Engineer: This site on GreA, a transcription elongation factor from Planctomycetota, mixes greasy strand residues with acidic and basic side chains. How does a nanobody cover the former while accommodating the latter? Here are the sequences.

Target: MDETQKSPADCGRIDEEQAAMADDRIPMTREGYDKKKAELDQMQNVEMIEITKRVATARDLGDLSENAEYHAAREDQGMLEARINMLRYQLSRAYIIDKDTLPTDSIAFGSRVKVKDLDMGEEEVFELVGPGQENPDKNRILTSSPIAQGLLGKKKGDKVEIQVPRGVIRFKVLEISVADLD

Starting nanobody: QVQLQESGGGLVQAGDSLRLSCAASGRTISKYTIGWFRQAPGKEREFVAGIALNLDITHYADFVKGRFTISRDNVKNTVYLQMNSLKPEDTAVYYCAARKGYSATIETGKYAYWGQGTQVTVSS

Folding the sequences together gives this model.
């Protein structure tokens, strides 16, 4: 049996579209991008400078192995560097979306979605947002989250099954509108 | 229905740790969202931390700043709040609450079931 023919069906056009939307870019509004950029500038231009001075000052106290301030300052510096690197990555992957052009006939970034929980019998409203706009208190969930991934692309009336760590969530899509992203 | 009972409160010194427990009875809470709230004298009840148990997703109030960790034991039908590096401003009655939704909202009215609370007092 000769297996030299690669099957295009194994890659599926739907899989490529899902990968391009989910994997390569991080959708944001202009406001969300600007907020994260200001946060990065503050960390780089103010906080990193201050923590670096704190490390240097603590280093001058001698006996570094038992210097609690030196070790605390170094730990804080490392955490700040990690946060800076994460913000740089997010901003480098940003894809700015104009909220005025968002569709309402299918679920996408920026959608406000009312669902019926078919197992628990209650209604929930989610808003699908990008980094910088997530807010669990207002049901603003990242498009990368399990619930959002299951809802993306669905339409009013659809029944959706979403795999989660502790089982399956079953929703019926009741309404789709545009989230208040501001 | 779901009945919640907090325990683990007490009097400690600043910098100490405490672990609060929220034991549930009447129904398993594995598909619920559990929130921890606190209320200091003369203040409104405020969100501390929460976990959407079905999703294994946690949310913490900004003032926590990594000092508190929420966890669970499904066999014991119990949620925990590990509180480290306690400060006098953490002094409050701590409550656990449960709702059927998928997010740990700060809105107290979204939580259908509440415990009686446990007192945490942190002295300087």
């Amino acid at each position: 049996m000769d297996e030299t023919q690669k099957s295009p069906a194994d890659c599926g056009r739907i899989d490529e579209e899902q990968a391009a939307m989910a994997d390569d870019r991080i959708p944001m509004t202009r406001e969300g991008y600007d907020k994260k950029k200001a946060e990065l500038d503050q960390m780089q231009n103010v906080e990193m400078i201050e923590i670096t001075k704190r490390v240097a000052t603590a280093r001058d106290l001698g006996d570094l192995s038992e210097n609690a301030e030196y070790h605390a300052a170094r730990e804080d510096q490392g955490m700040l560097e990690a946060r800076i690197n994460m913000l740089r990555y997010q901003l480098s992957r940003a894809y700015i979306i104009d909220k005025d052009t968002l569709p309402t006939d299918s679920i996408a970034f920026g959608s406000r979605v009312k669902v019926k929980d078919l197992d628990m019998g209650e209604e929930e409203v989610f808003e699908l947002v990008g980094p910088g706009q997530e807010n669990p208190d207002k049901n603003r969930i990242l498009t990368s989250s399990p619930i959002a991934q299951g809802l993306l692309g669905k339409k009013k009336g659809d029944k959706v099954e979403i795999q989660v760590p502790r089982g399956v969530i079953r929703f019926k899509v009741l309404e789709i509108s545009v989230a208040d992203l501001d | 229905q779901v009945q919640l009972q907090e325990s683990g409160g007490g009097l400690v010194q600043a910098g100490d740790s405490l672990r609060l427990s929220c034991a549930a009875s009447g129904r398993t809470i594995s598909k619920y969202t559990i929130g921890w709230f606190r209320q200091a004298p003369g203040k409104e009840r405020e969100f501390v931390a929460g976990i959407a148990l079905n999703l294994d997703i946690t949310h913490y109030a900004d003032f926590v700043k990594g000092r508190f960790t929420i966890s669970r034991d499904n066999v014991k039908n119990t949620v925990y709040l590990q509180m480290n590096s306690l400060k006098p401003e953490d002094t409050a009655v701590y409550y656990c609450a449960a709702r059927k939704g998928y997010s740990a909202t700060i809105e107290t009215g979204k939580y259908a079931y509440w415990g009686q609370g446990t007192q945490v007092t942190v002295s300087s």

Analyst: Every structure and binding effect we discuss is computed, not measured. Numbering is sequential along each chain, with no antibody scheme. All mutations are in the binder, and any residue we name from 117 upward is the target's. In the starting model, CDR2 lies against V164, P165 and R166, while CDR3 reaches from D117 and F171 to the loop carrying P136 and D137.

Engineer: How does L55R in CDR2, together with K100R in CDR3, alter recognition?

Analyst: Predicted recognition worsens. L55 rests against target I147 and V164, and K100 touches M120 and pairs with E122. The variant has no reliable docked structure. A charge may suit L55's greasy surroundings poorly, but the two effects can't be separated here.

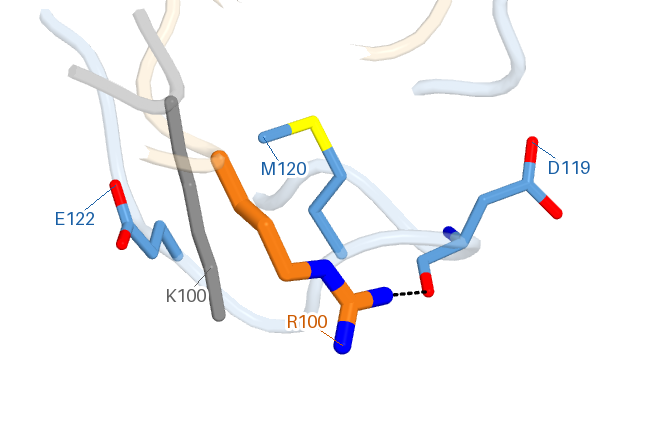
K100R near target D119, M120 and E122, with the old side chain gray, the new one orange and the target's residues blue. In every panel, a dashed line is a polar contact in that particular model; the text counts only contacts that most of the models share.

Engineer: Can I order E107L without worrying about losing binding?

Analyst: No, binding is predicted to drop. E107, in CDR3, has no persistent target contact, and the leucine variant can't be placed with confidence. The contacts don't explain this loss.

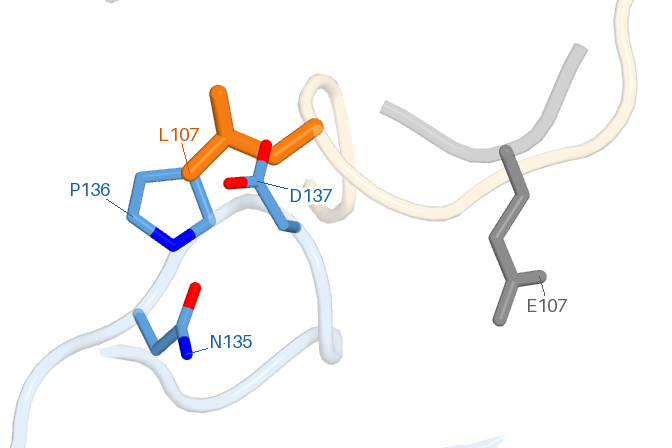
E107L, laid onto the earlier design's pose, near target N135, P136 and D137.

Engineer: Classify T105S: affinity-enhancing, affinity-reducing or neutral?

Analyst: Affinity-reducing, by prediction. T105 in CDR3 lies against target D137 and hydrogen-bonds to its backbone. Serine keeps the hydroxyl, yet the pose becomes uncertain. Threonine's methyl may help with packing or loop shape.

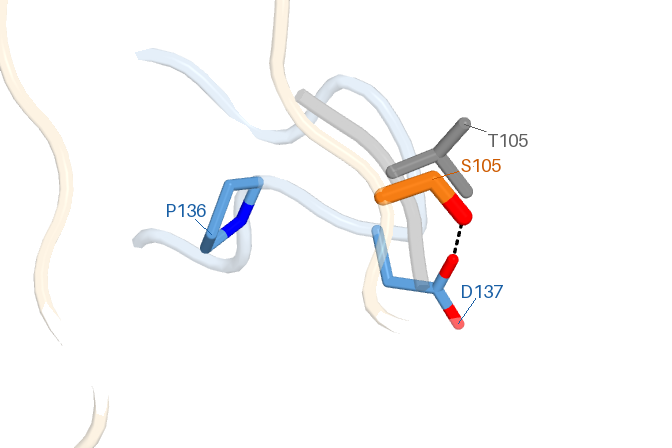
T105S beside target P136 and D137.

Engineer: Consider A104V, next door. Does it raise, lower or preserve binding?

Analyst: It raises predicted binding greatly. Alanine only grazes target D137, whereas valine packs against P136 and forms a backbone-to-backbone hydrogen bond with it. The branched hydrocarbon plausibly suits the proline ring and seats the loop. Binder I57 also reaches P136 and S103 gains a backbone bond to N139, although S103's bond to P136 and the K100 salt bridge go. This becomes the baseline.

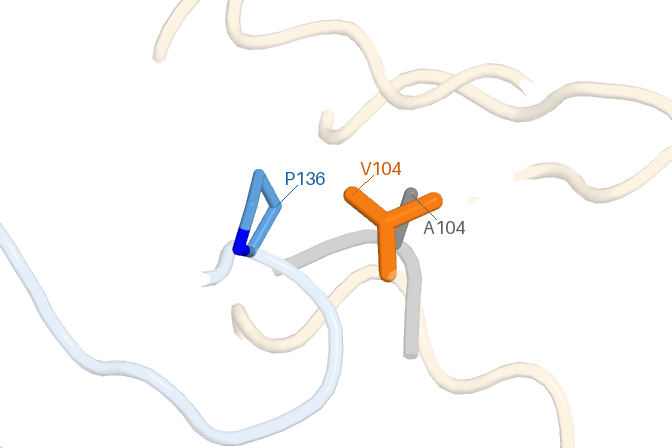
A104V beside target P136.

Engineer: Is Y102W a neutral change?

Analyst: No, it's predicted to be severely detrimental. This CDR3 tyrosine hydrogen-bonds to target D117 and nestles among E124, F126, I169 and F171. Tryptophan yields no dependable pose. It is bulkier and lacks the hydroxyl, so it probably can't satisfy both the hydrophobic patch and the aspartate.

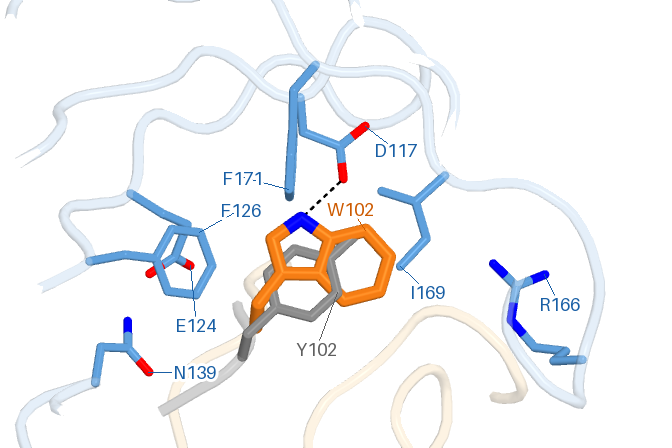
Y102W among target D117, E124, F126, I169 and F171.

Engineer: Summarise the binding consequence of H59V.

Analyst: Sharply reduced binding in the model. H59, in CDR2, leans on target P136 and D137, and with valine the docking is unresolved. A shorter side chain may fail to reach that loop.

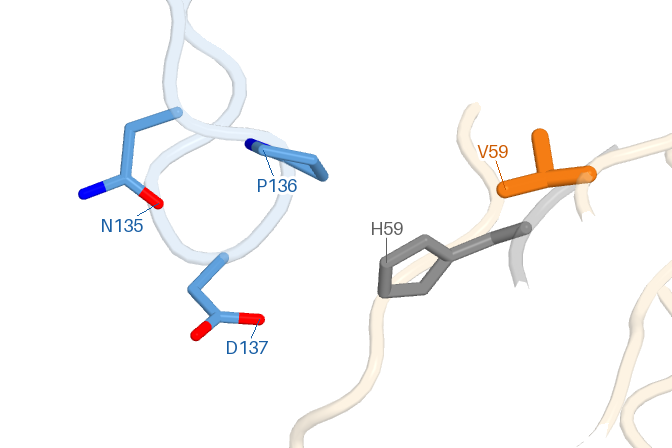
H59V near target N135, P136 and D137.

Engineer: How does T105H alter recognition?

Analyst: Predicted recognition gets much worse. In this baseline T105 hydrogen-bonds to target D137. Histidine can donate a hydrogen bond too, but no convincing complex emerges. Its geometry may be unsuitable, though without a pose that remains a guess.

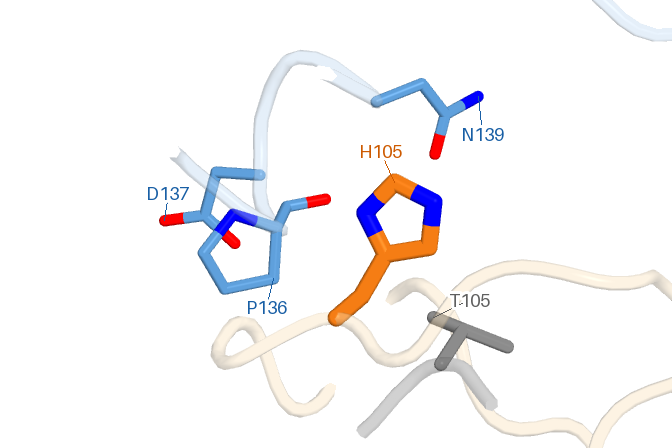
T105H near target P136, D137 and N139.

Engineer: Can I safely order L53M with D56K, both in CDR2?

Analyst: No, binding is expected to fall steeply. L53 brushes target R166, and D56 brushes P165 and R166. The variant's placement is uncertain. D56 pairs with R166 in the starting model, so repulsion from lysine is plausible, but methionine may contribute too.

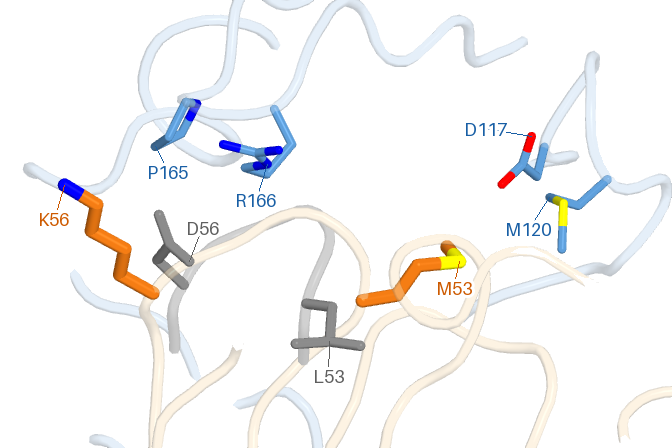
D56K and L53M, laid onto the earlier design's pose, with target D117, M120, P165 and R166.

Engineer: How would you classify N54L?

Analyst: As affinity-enhancing in the prediction. The CDR2 asparagine only skims the target from V164 to I169. Leucine settles against V164, R166 and I169, with a backbone-to-backbone hydrogen bond to R166. A nonpolar side chain probably covers this largely hydrocarbon surface better than an amide. N54L joins A104V in the baseline.

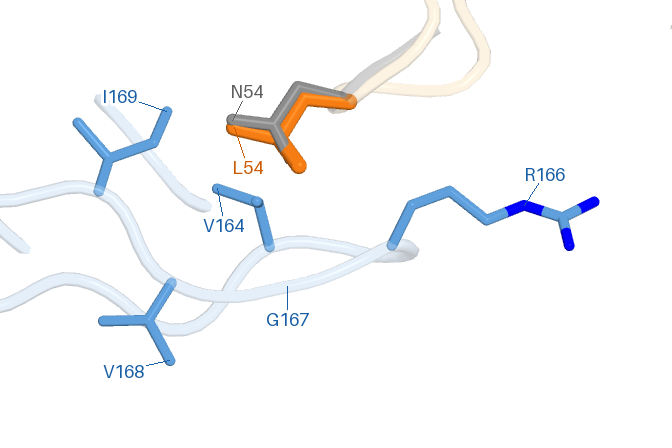
N54L against target V164, R166, G167, V168 and I169.

Engineer: Consider R99Q in CDR3. Which way does binding move?

Analyst: It lowers predicted binding substantially. R99 has only a glancing contact with target E124, and glutamine has no lasting contact at all. Elsewhere, binder D56 loses its salt bridge to R166 and Y32 leaves M120, though K100 regains its pairing with E122. Arginine may supply useful charge near the acidic strand or support the loop's shape.

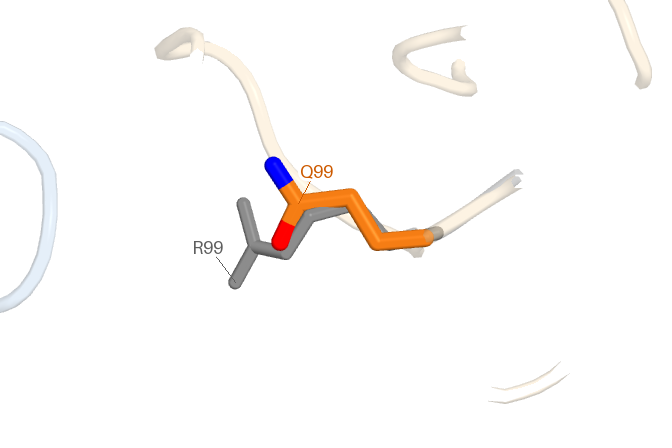
R99Q, with the old binder laid onto the new pose and no target residue close enough to draw.

Engineer: Is L53E neutral as far as binding goes?

Analyst: No, the model finds it strongly detrimental. Where leucine hardly meets target R166, glutamate packs against it and makes a salt bridge. However, binder I57 and H59 both lose P136. The new pair may pull CDR2 out of position, costing more than it brings.

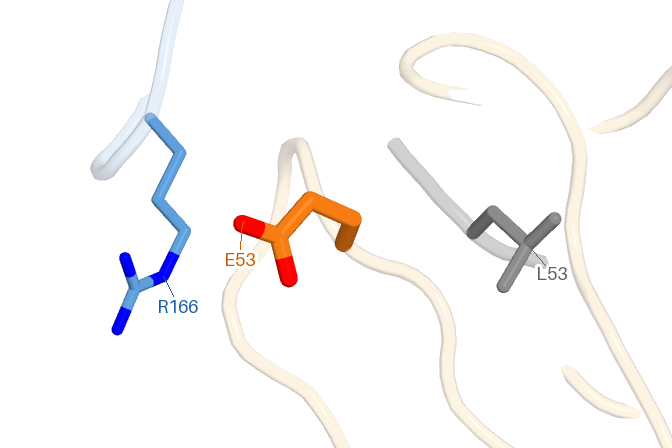
L53E beside target R166.

Engineer: Summarise L54F combined with I57V, also in CDR2.

Analyst: Greatly reduced predicted binding. Phenylalanine spreads over target V164, R166, G167, V168 and I169, but lacks leucine's backbone bond to R166. Valine loses the hold that isoleucine has on P136. Either could be responsible, and the wider coverage doesn't rescue the pair.

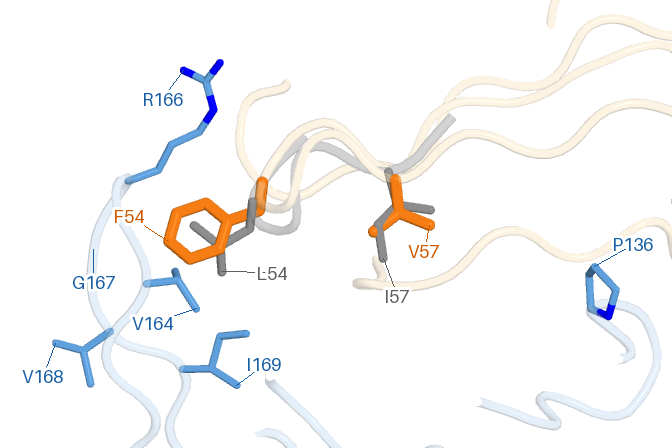
L54F and I57V with target P136, V164, R166, G167, V168 and I169.

Engineer: How do S103L and I106T, both in CDR3, alter recognition?

Analyst: Predicted recognition improves. S103 offers a backbone bond to target N139, whereas leucine packs against F126, N139 and I141. T106 keeps isoleucine's packing and backbone bond with D137 and adds a side-chain hydrogen bond. Hydrocarbon now meets hydrocarbon and a hydroxyl meets an acid, so both look sensible, but neither can claim the gain alone. Both enter the baseline, even though binder I57 and H59 let go of P136. That contact is evidently dispensable in this setting.

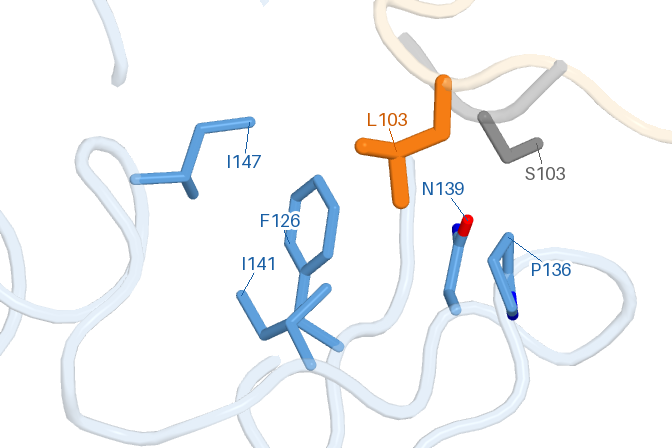
S103L, with the old binder laid onto the new pose, near target F126, P136, N139, I141 and I147.

Engineer: Can I order T105Y with T106Y without losing binding?

Analyst: Yes, predicted binding holds about steady. Both threonines pack against target D137 and hydrogen-bond to it. Y105 instead lies on P136 and bonds to N139, while Y106 retains just the backbone bond to D137. The new contacts may offset the old, so size alone is unlikely to explain T105H. With no gain, the baseline keeps its threonines.

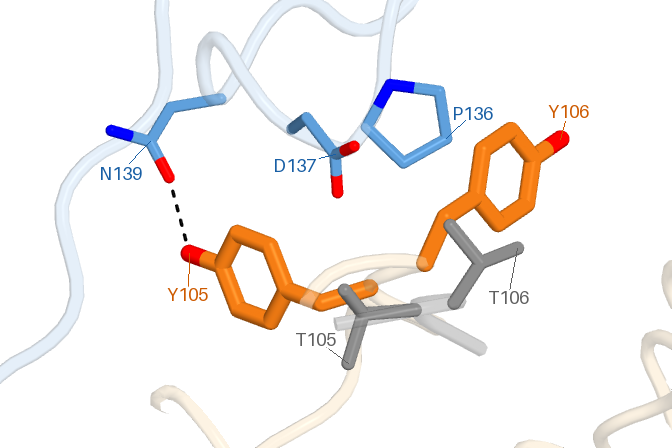
T105Y and T106Y near target P136, D137 and N139.

Engineer: Classify L55K.

Analyst: Strongly affinity-reducing, as modelled. L55 sits against target V164, and lysine leaves no trustworthy pose. Together with the earlier variant containing L55R, this suggests that positive charge is unwelcome on that nonpolar surface.

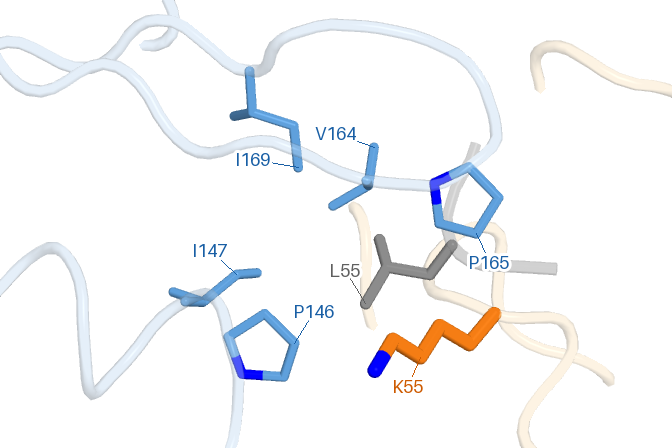
L55K near target P146, I147, V164, P165 and I169.

Engineer: Consider K100R by itself. Does it raise, lower or preserve binding?

Analyst: It lowers predicted binding. Lysine lies along target M120 and E122. Arginine keeps M120 and forms a salt bridge with E122, but binder K31 and Y32, in CDR1, lose M120, and L54 loses G167. The broader head group may disturb the neighbouring packing.

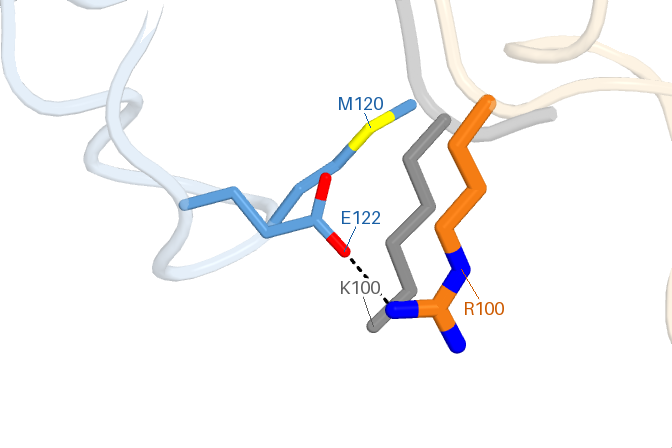
K100R beside target M120 and E122.

Engineer: Which design comes out best overall?

Analyst: The one carrying N54L, S103L, A104V and I106T. It is predicted to bind far better than the start, with a confidently modelled interface.

Final nanobody: QVQLQESGGGLVQAGDSLRLSCAASGRTISKYTIGWFRQAPGKEREFVAGIALLLDITHYADFVKGRFTISRDNVKNTVYLQMNSLKPEDTAVYYCAARKGYLVTTETGKYAYWGQGTQVTVSS

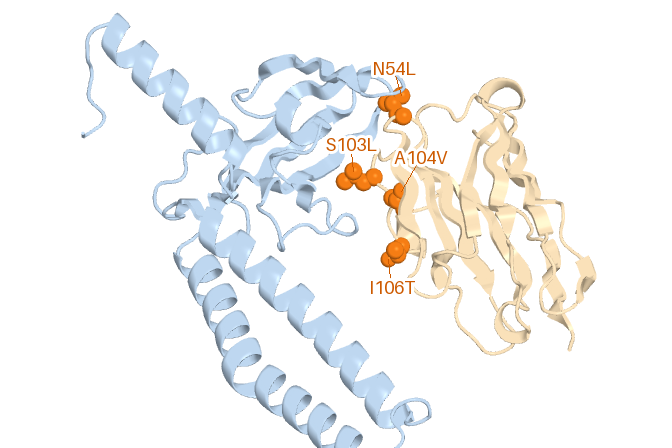
The whole final complex, with the target pale blue, the binder pale orange and the side chains that differ from the start as orange spheres.

Engineer: So what does this target want from a binder?

Analyst: The predictions favor aliphatic side chains on its nonpolar patches: L54 and L55 around target V164, V104 introduced beside P136, and probably L103 against F126 and I141. They favor tyrosine at binder 102, bonding to D117 while covering I169 and F171. Threonines at 105 and 106 suit target D137, although a pair of tyrosines does about as well. Around the edges, they favor keeping D56 opposite R166, K100 along M120 and E122, and L53, H59, R99 and E107, even where direct contact is sparse.

They disfavor positive charge at 55 and possibly 56, tryptophan at 102, and serine or histidine at 105. They also caution against choosing a mutation for its salt bridge alone: L53E and K100R each gain one, lose packing elsewhere, and are predicted to bind worse.